Designing a minibinder for a DUF4406 protein

The target was a bacterial DUF4406 domain-containing protein.

Target sequence: MKTYISGPITGVPDYNRTAFATAAKSLLAQGRAVFNPTENGLPESATWEEHMRADIKALMDCDVIHMLPGWHRSRGASLERYLALQIGMTVDEAGEI

Starting binder: MLSIDYVIAVLRILRRAIRRLRSGDSSEEDRKKIKENLEELAKDAAEIKRYFKEHPDADDDEDVRLVARILIDLVEELASQ

The two are predicted to dock like this:
């Protein structure tokens, strides 16, 4: 079982890396495999679309999507959640802040 | 026509193929079924590519077009393996 971590990246201090890392650590401690899109290996020059293409490709190999707080305000996270629902993934949401 | 319902249907089939390939338990019979599914997916990807060429100025939803291009990318990657 592999979990895709989704949430706002752009417009958040430090690309929200602390929130992604905290969620990843918690899931790994449960013995679950994770995909953390803030660590997808793309260069700093990569466009939003290049990130989305790489990240959604990784989403296709996951069973669960874990939504971080603030996903409603992120176009990318909202699209990822929508796709996950449509392809039959389990949605796991953190509380809103 | 490039509808979100069509794109999602293709995505679901593609996801099943990807997950079976990565399961590591592929028998020769399973590989044959996966290859047949990939051939069907390749037809869908080709239709989407033709649509993009024939309708470069179409007023489609940007997210739908993004997901469709991801489909094409994934199908082409699997075909090259």
């Amino acid at each position: 079982m592999k979990t895709y971590i989704s949430g706002p990246i752009t417009g958040v201090p430090d690309y929200n890396r602390t929130a992604f890392a905290t969620a990843a650590k918690s899931l790994l401690a449960q013995g679950r495999a994770v995909f953390n899109p803030t660590e997808n290996g793309l260069p700093e020059s990569a466009t939003w679309e290049e990130h989305m293409r790489a990240d959604i490709k990784a989403l296709m190999d996951c069973d669960v999507i874990h939504m971080l707080p603030g996903w409603h305000r992120s176009r990318g996270a909202s699209l990822e959640r929508y796709l996950a629902l449509q392809i039959g993934m389990t949605v796991d949401e953190a509380g809103e802040i | 026509m490039l509808s979100i319902d069509y794109v999602i249907a293709v995505l679901r089939i593609l996801r099943r193929a990807i997950r079976r390939l990565r399961s590591g338990d592929s028998s020769e019979e399973d590989r044959k079924k996966i290859k047949e599914n990939l051939e069907e997916l390749a037809k869908d990807a080709a239709e989407i590519k033709r649509y993009f060429k024939e309708h470069p100025d179409a007023d489609d939803d940007e997210d739908v077009r993004l997901v469709a291009r991801i489909l094409i990318d994934l199908v082409e990657e699997l075909a090259s393996q």

Every structure and binding outcome described here came from computation, and none was measured in an experiment.

The first design combined I18V, E62Q, D63E and R69L, which seemed to hurt predicted binding relative to the starting binder, the initial baseline. Gln62 gave up a salt bridge to the target's Arg75, while Glu63 kept its own but stopped resting against Leu79. Either loss may have mattered, since positions 18 and 69 had only grazed the target.

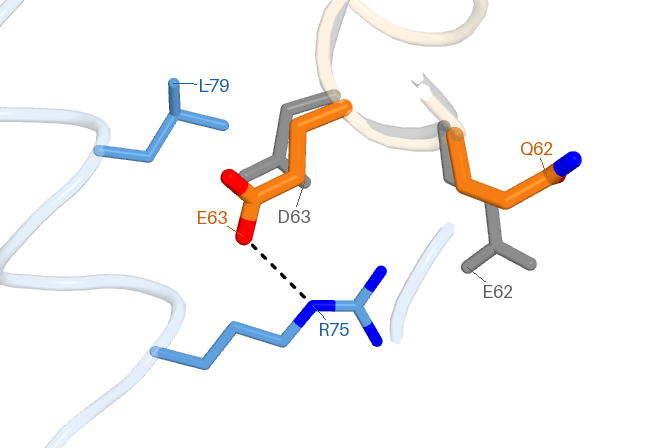
D63E and E62Q near target Arg75 and Leu79, with old side chains gray, new ones orange and target residues blue. The close-ups each come from a single predicted structure, whose polar contacts are dashed; some don't hold up in repeat predictions, and the text doesn't count them.

R12H, R19L and D63P rendered the binder far less potent in the prediction. His12 preserved a hydrogen bond to the target's Gln86 backbone but left Ile87. Leu19 could not replace arginine's bonds to the target's Asp61, Cys62 and Asp63, and Pro63 let go of Arg75 and Leu79. Both binding helices thus lost polar anchors, a likely cause.

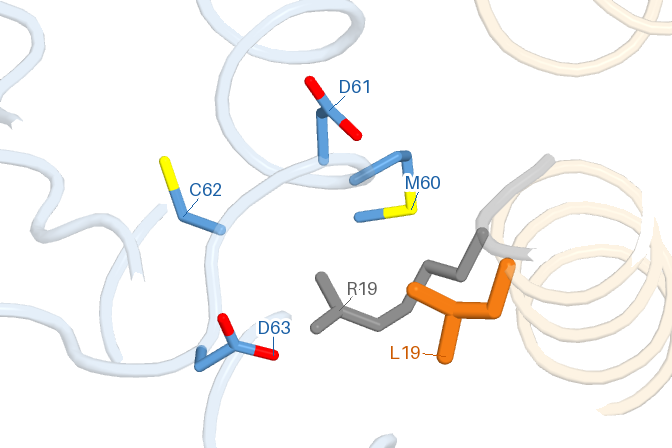
R19L beside target Met60, Asp61, Cys62 and Asp63.

Carrying D25G and I70T, the binder improved in predicted binding and became the baseline. Thr70 kept isoleucine's contacts with the target's Arg53 and Ile56 and added Lys57, so a small polar residue may suit those charged neighbors. Gly25 lay in a loop off the interface, but an indirect contribution could not be excluded.

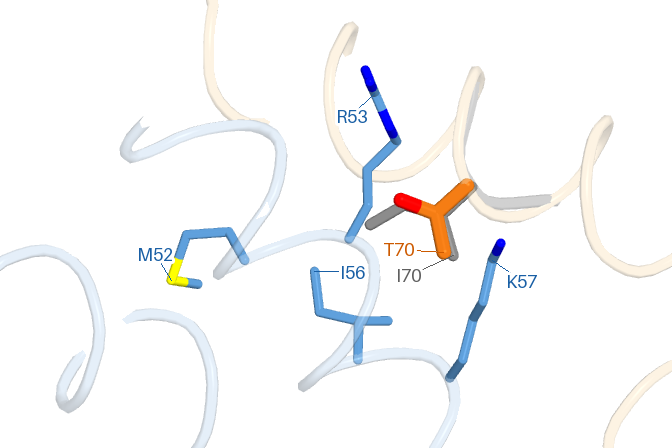
I70T among target Met52, Arg53, Ile56 and Lys57.

The computed verdict on I4Y with R19Y was steady binding, and the baseline stayed. Tyr4 leaned on the target's Tyr82 as isoleucine had. Tyr19 replaced the salt bridge to the target's Asp63 with a hydrogen bond, suggesting that a neutral donor could serve there.

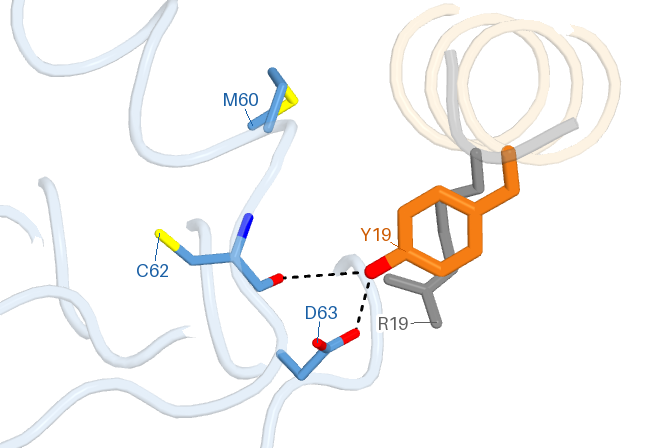
R19Y near target Met60, Cys62 and Asp63.

V10Q, R69A and L74F produced essentially unaltered binding in the model and were not kept. Phe74 held the target's Lys57 and also reached Met60, without evident net benefit. Gln10 stayed off the interface, and Ala69 only brushed the target's Arg53.

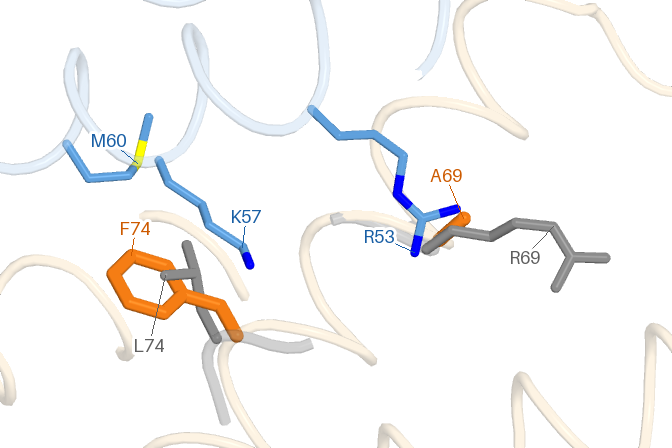
L74F and R69A with target Arg53, Lys57 and Met60.

The R19I and R22M pair seemed to hurt predicted binding badly, and the binder could no longer be placed reliably. The old arginines had formed salt bridges with the target's Asp63 and Asp61, respectively. Hydrophobic replacements probably left that acidic patch without partners.

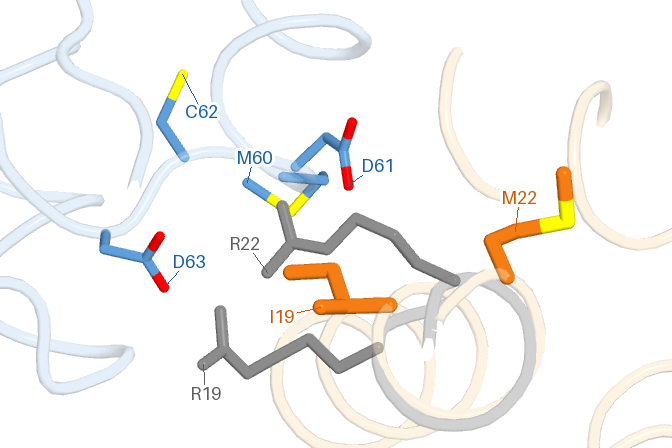
R22M and R19I, overlaid on the earlier pose, near target Met60, Asp61, Cys62 and Asp63.

E62R and T70M were predicted to make the binder less potent. Arg62 brought a positive charge close to the target's Arg75, where repulsion was plausible. Met70 retained the target's Arg53 and Ile56 but dropped the Lys57 contact that threonine had made.

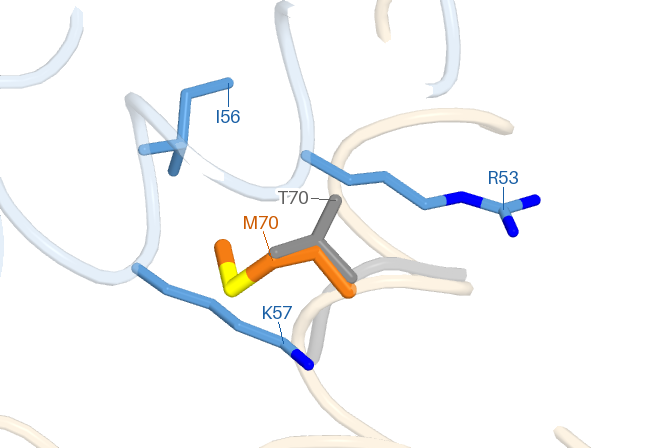
T70M against target Arg53, Ile56 and Lys57.

With M1S, K35R and D73E, modelled binding improved, and all three entered the baseline. Asp73 had paired only with the target's Arg53 in the previous baseline, whereas glutamate, one carbon longer, bridged both Arg53 and Lys57. That reach was the likeliest explanation, as Ser1 and Arg35 made no lasting target contact.

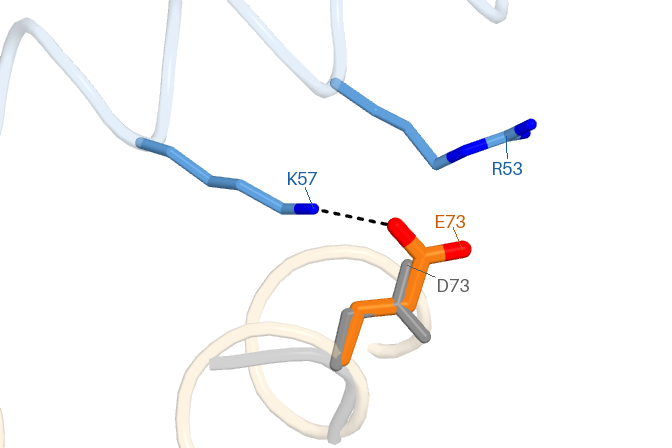
D73E with target Arg53 and Lys57.

For I8D, R22S and E73D, the computed verdict was much worse binding. Asp8 largely withdrew from the target's Gln86, Ser22 lost the salt bridge to Asp61, and Asp73 held Arg53 but no longer reached Lys57. The damage may have been shared among all three sites.

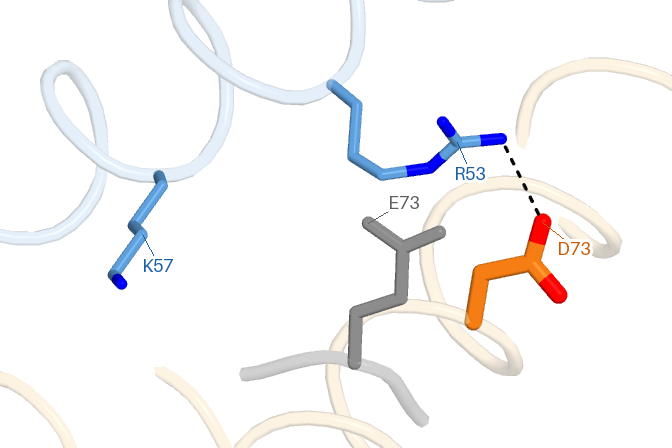
E73D beside target Arg53 and Lys57.

D63S, L66F, V67I and E73L produced weaker predicted binding. Ser63 and Leu73 removed salt bridges to the target's Arg75, Arg53 and Lys57, probably the main cost. Phe66 traded the target's Arg53 and Ile56 for Glu49, while Ile67 preserved valine's contacts.

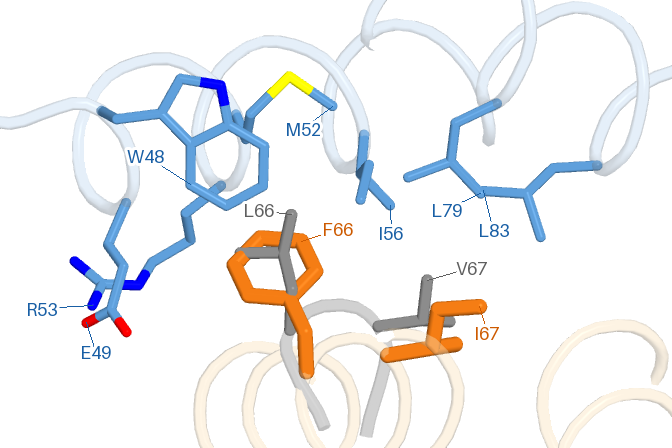
L66F and V67I among target Trp48, Glu49, Met52, Arg53, Ile56, Leu79 and Leu83.

Together, I13V, I18V, A42M and V75T seemed to help predicted binding, and this design became the baseline. Val18 nestled against the target's Met60 as well as Asp61, and the other three had no stable target contact. I18V had also appeared in the unsuccessful first design, and the small contact change did not fully explain the gain.

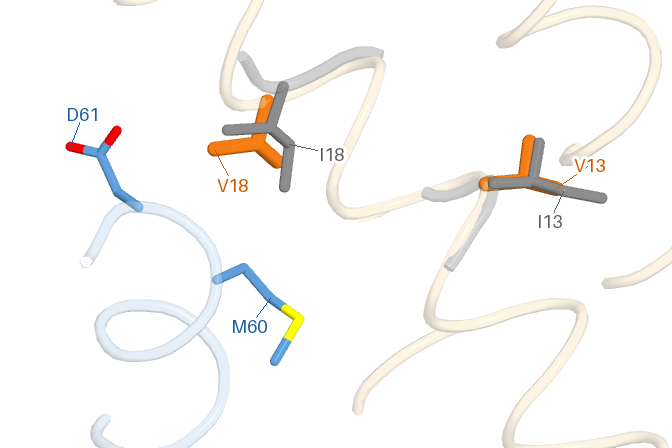
I18V and I13V with target Met60 and Asp61.

L74I and E77D left the binder less potent in the model. Ile74, branched nearer the backbone than leucine, lost the target's Met60. The shorter Asp77 lost its salt bridge to the target's Lys57, as did the binder's Glu73. Shape and reach apparently mattered even with the chemistry conserved.

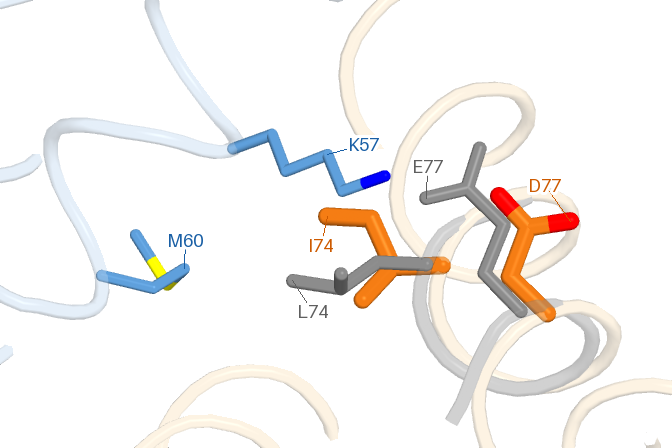
L74I and E77D near target Lys57 and Met60.

Carrying R12A, R15E and L74F, the binder was severely impaired in predicted binding, with no dependable placement. Both arginines had lain against the target's Ile87 and hydrogen-bonded to its backbone, Arg12 at Gln86 and Arg15 at Cys62 and Ile87. Alanine and glutamate side chains could not donate those bonds. Since L74F had been tolerated in another combination, the arginine losses were the stronger suspects.

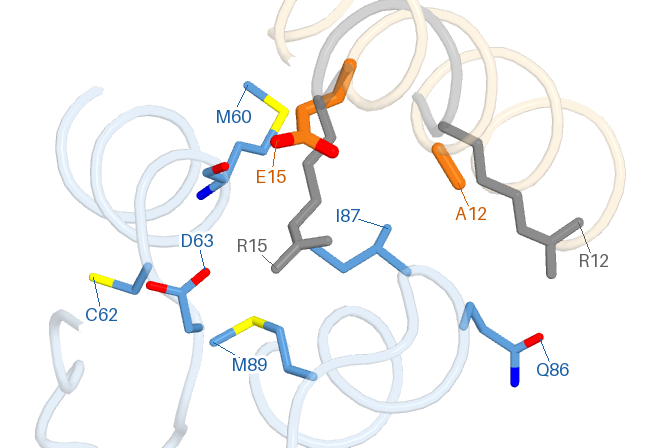
R15E and R12A with target Met60, Cys62, Asp63, Gln86, Ile87 and Met89.

The predicted verdict on L11I, V18T, R22Y and V67L was far worse binding. The binder shifted, and all four positions lost their hold on the target, including hydrophobic contacts with Met60, Leu79, Leu83 and Ile87 and the salt bridge to Asp61. No single substitution could be blamed.

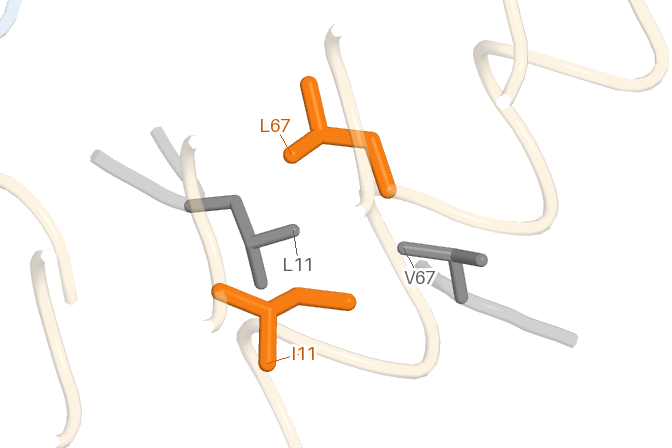
L11I and V67L, with the old binder overlaid on the new pose and no target residue near enough to draw.

I8D with V67R produced much weaker computed binding and left the bound arrangement uncertain. Ile8 had rested on the target's Gln86, and Val67 on Leu79 and Leu83. Burying charges in their place would probably be costly, especially a long arginine against two leucines.

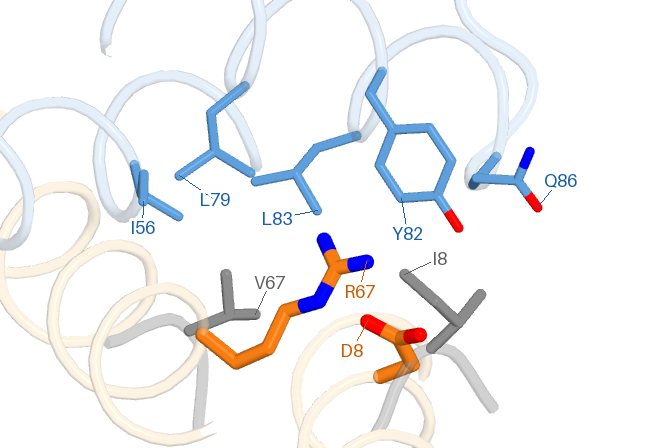
V67R and I8D, overlaid on the earlier pose, with target Ile56, Leu79, Tyr82, Leu83 and Gln86.

R15E, L66P and E73D seemed to hurt predicted binding greatly, and no trustworthy complex emerged. Leu66 had covered the target's Trp48, Glu49, Met52, Arg53 and Ile56, and proline may have both shrunk that contact and disturbed the helix. The other substitutions removed Arg15's hydrogen-bond donors and shortened the acid at position 73.

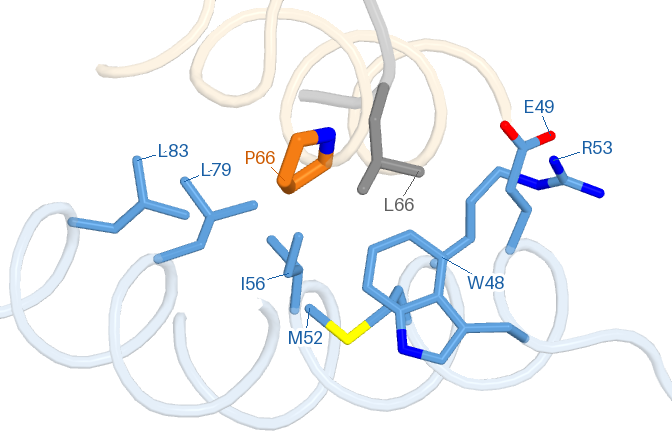
L66P, overlaid on the earlier pose, among target Trp48, Glu49, Met52, Arg53, Ile56, Leu79 and Leu83.

I4L, L11F, E73N and E77M were predicted to render the binder far less potent. Leu4 kept the target's Tyr82, and Phe11 added Ile56 and Leu83, although the binder's Val18 lost its contacts. Asn73 and Met77 gave up the salt bridges to the target's Arg53 and Lys57, which extra hydrophobic contact apparently could not replace.

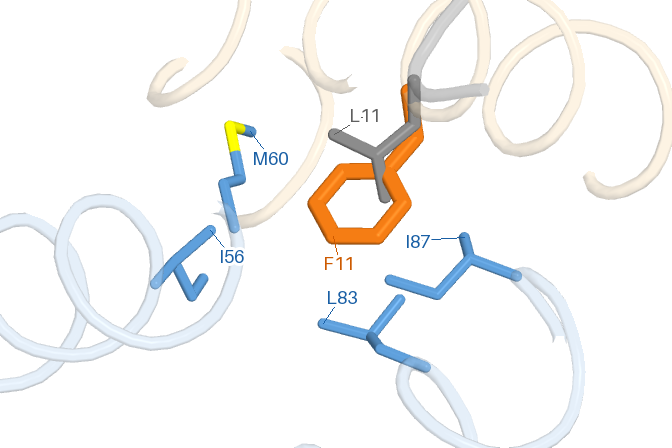
L11F against target Ile56, Met60, Leu83 and Ile87.

With E62D, T70F and E73Y, modelled binding was impaired. Phe70 spread onto the target's Glu49 and Met52 but left Lys57, and Tyr73 touched Arg53 without either former salt bridge. Asp62 remained marginal to the interface. Lost charge pairing and added bulk may both have contributed.

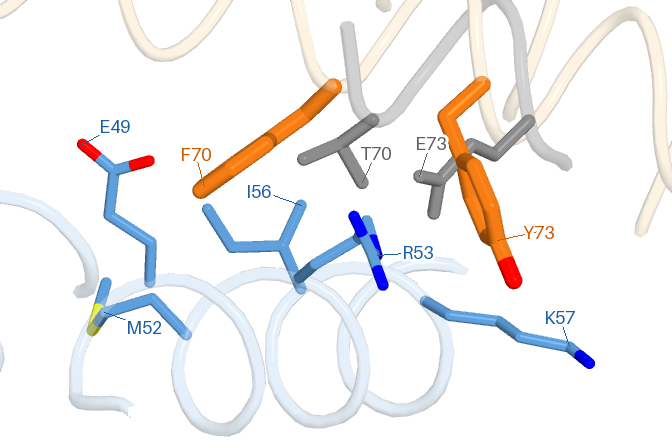
T70F and E73Y near target Glu49, Met52, Arg53, Ile56 and Lys57.

The best design overall was the eleventh, carrying M1S, I13V, I18V, D25G, K35R, A42M, I70T, D73E and V75T. It was predicted to bind far better than the starting binder, with a confidently modelled interface.

Its sequence: SLSIDYVIAVLRVLRRAVRRLRSGGSSEEDRKKIRENLEELMKDAAEIKRYFKEHPDADDDEDVRLVARTLIELTEELASQ

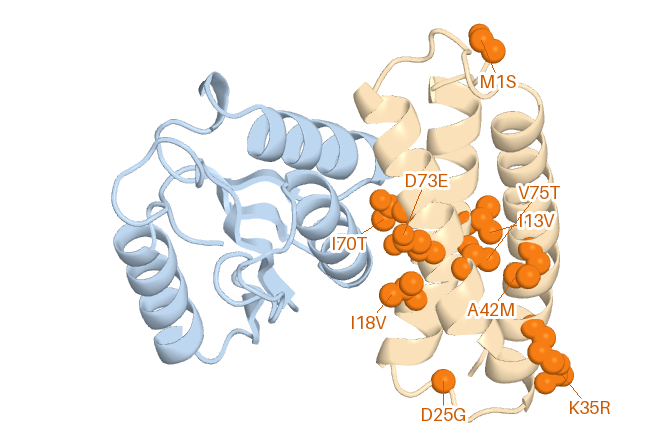
The whole final complex, with the target pale blue, the binder pale orange and side chains that differ from the start as orange spheres.

On the binder's first helix, the predictions favored arginines at 12 and 15 for bonding to the target backbone, and at 19 and 22 for pairing with the target's Asp63 and Asp61, though tyrosine appeared acceptable at 19. The binder's hydrophobic Ile4, Ile8, Leu11 and Val18 covered the target's Tyr82, Gln86, Ile87 and Met60.

On the third helix, they favored acids: Asp63 facing the target's Arg75, and the longer Glu73 and Glu77 facing its Arg53 and Lys57 patch. The binder's Leu66, Val67 and Leu74 supplied hydrophobic packing, alongside a small, polar Thr70.

Because substitutions always came in groups, these preferences remained inferences. The predictions argued against stripping the arginines, neutralizing or shortening those acids, putting charge at 8 or 67, placing proline in the third helix, and trading salt bridges for hydrophobic bulk.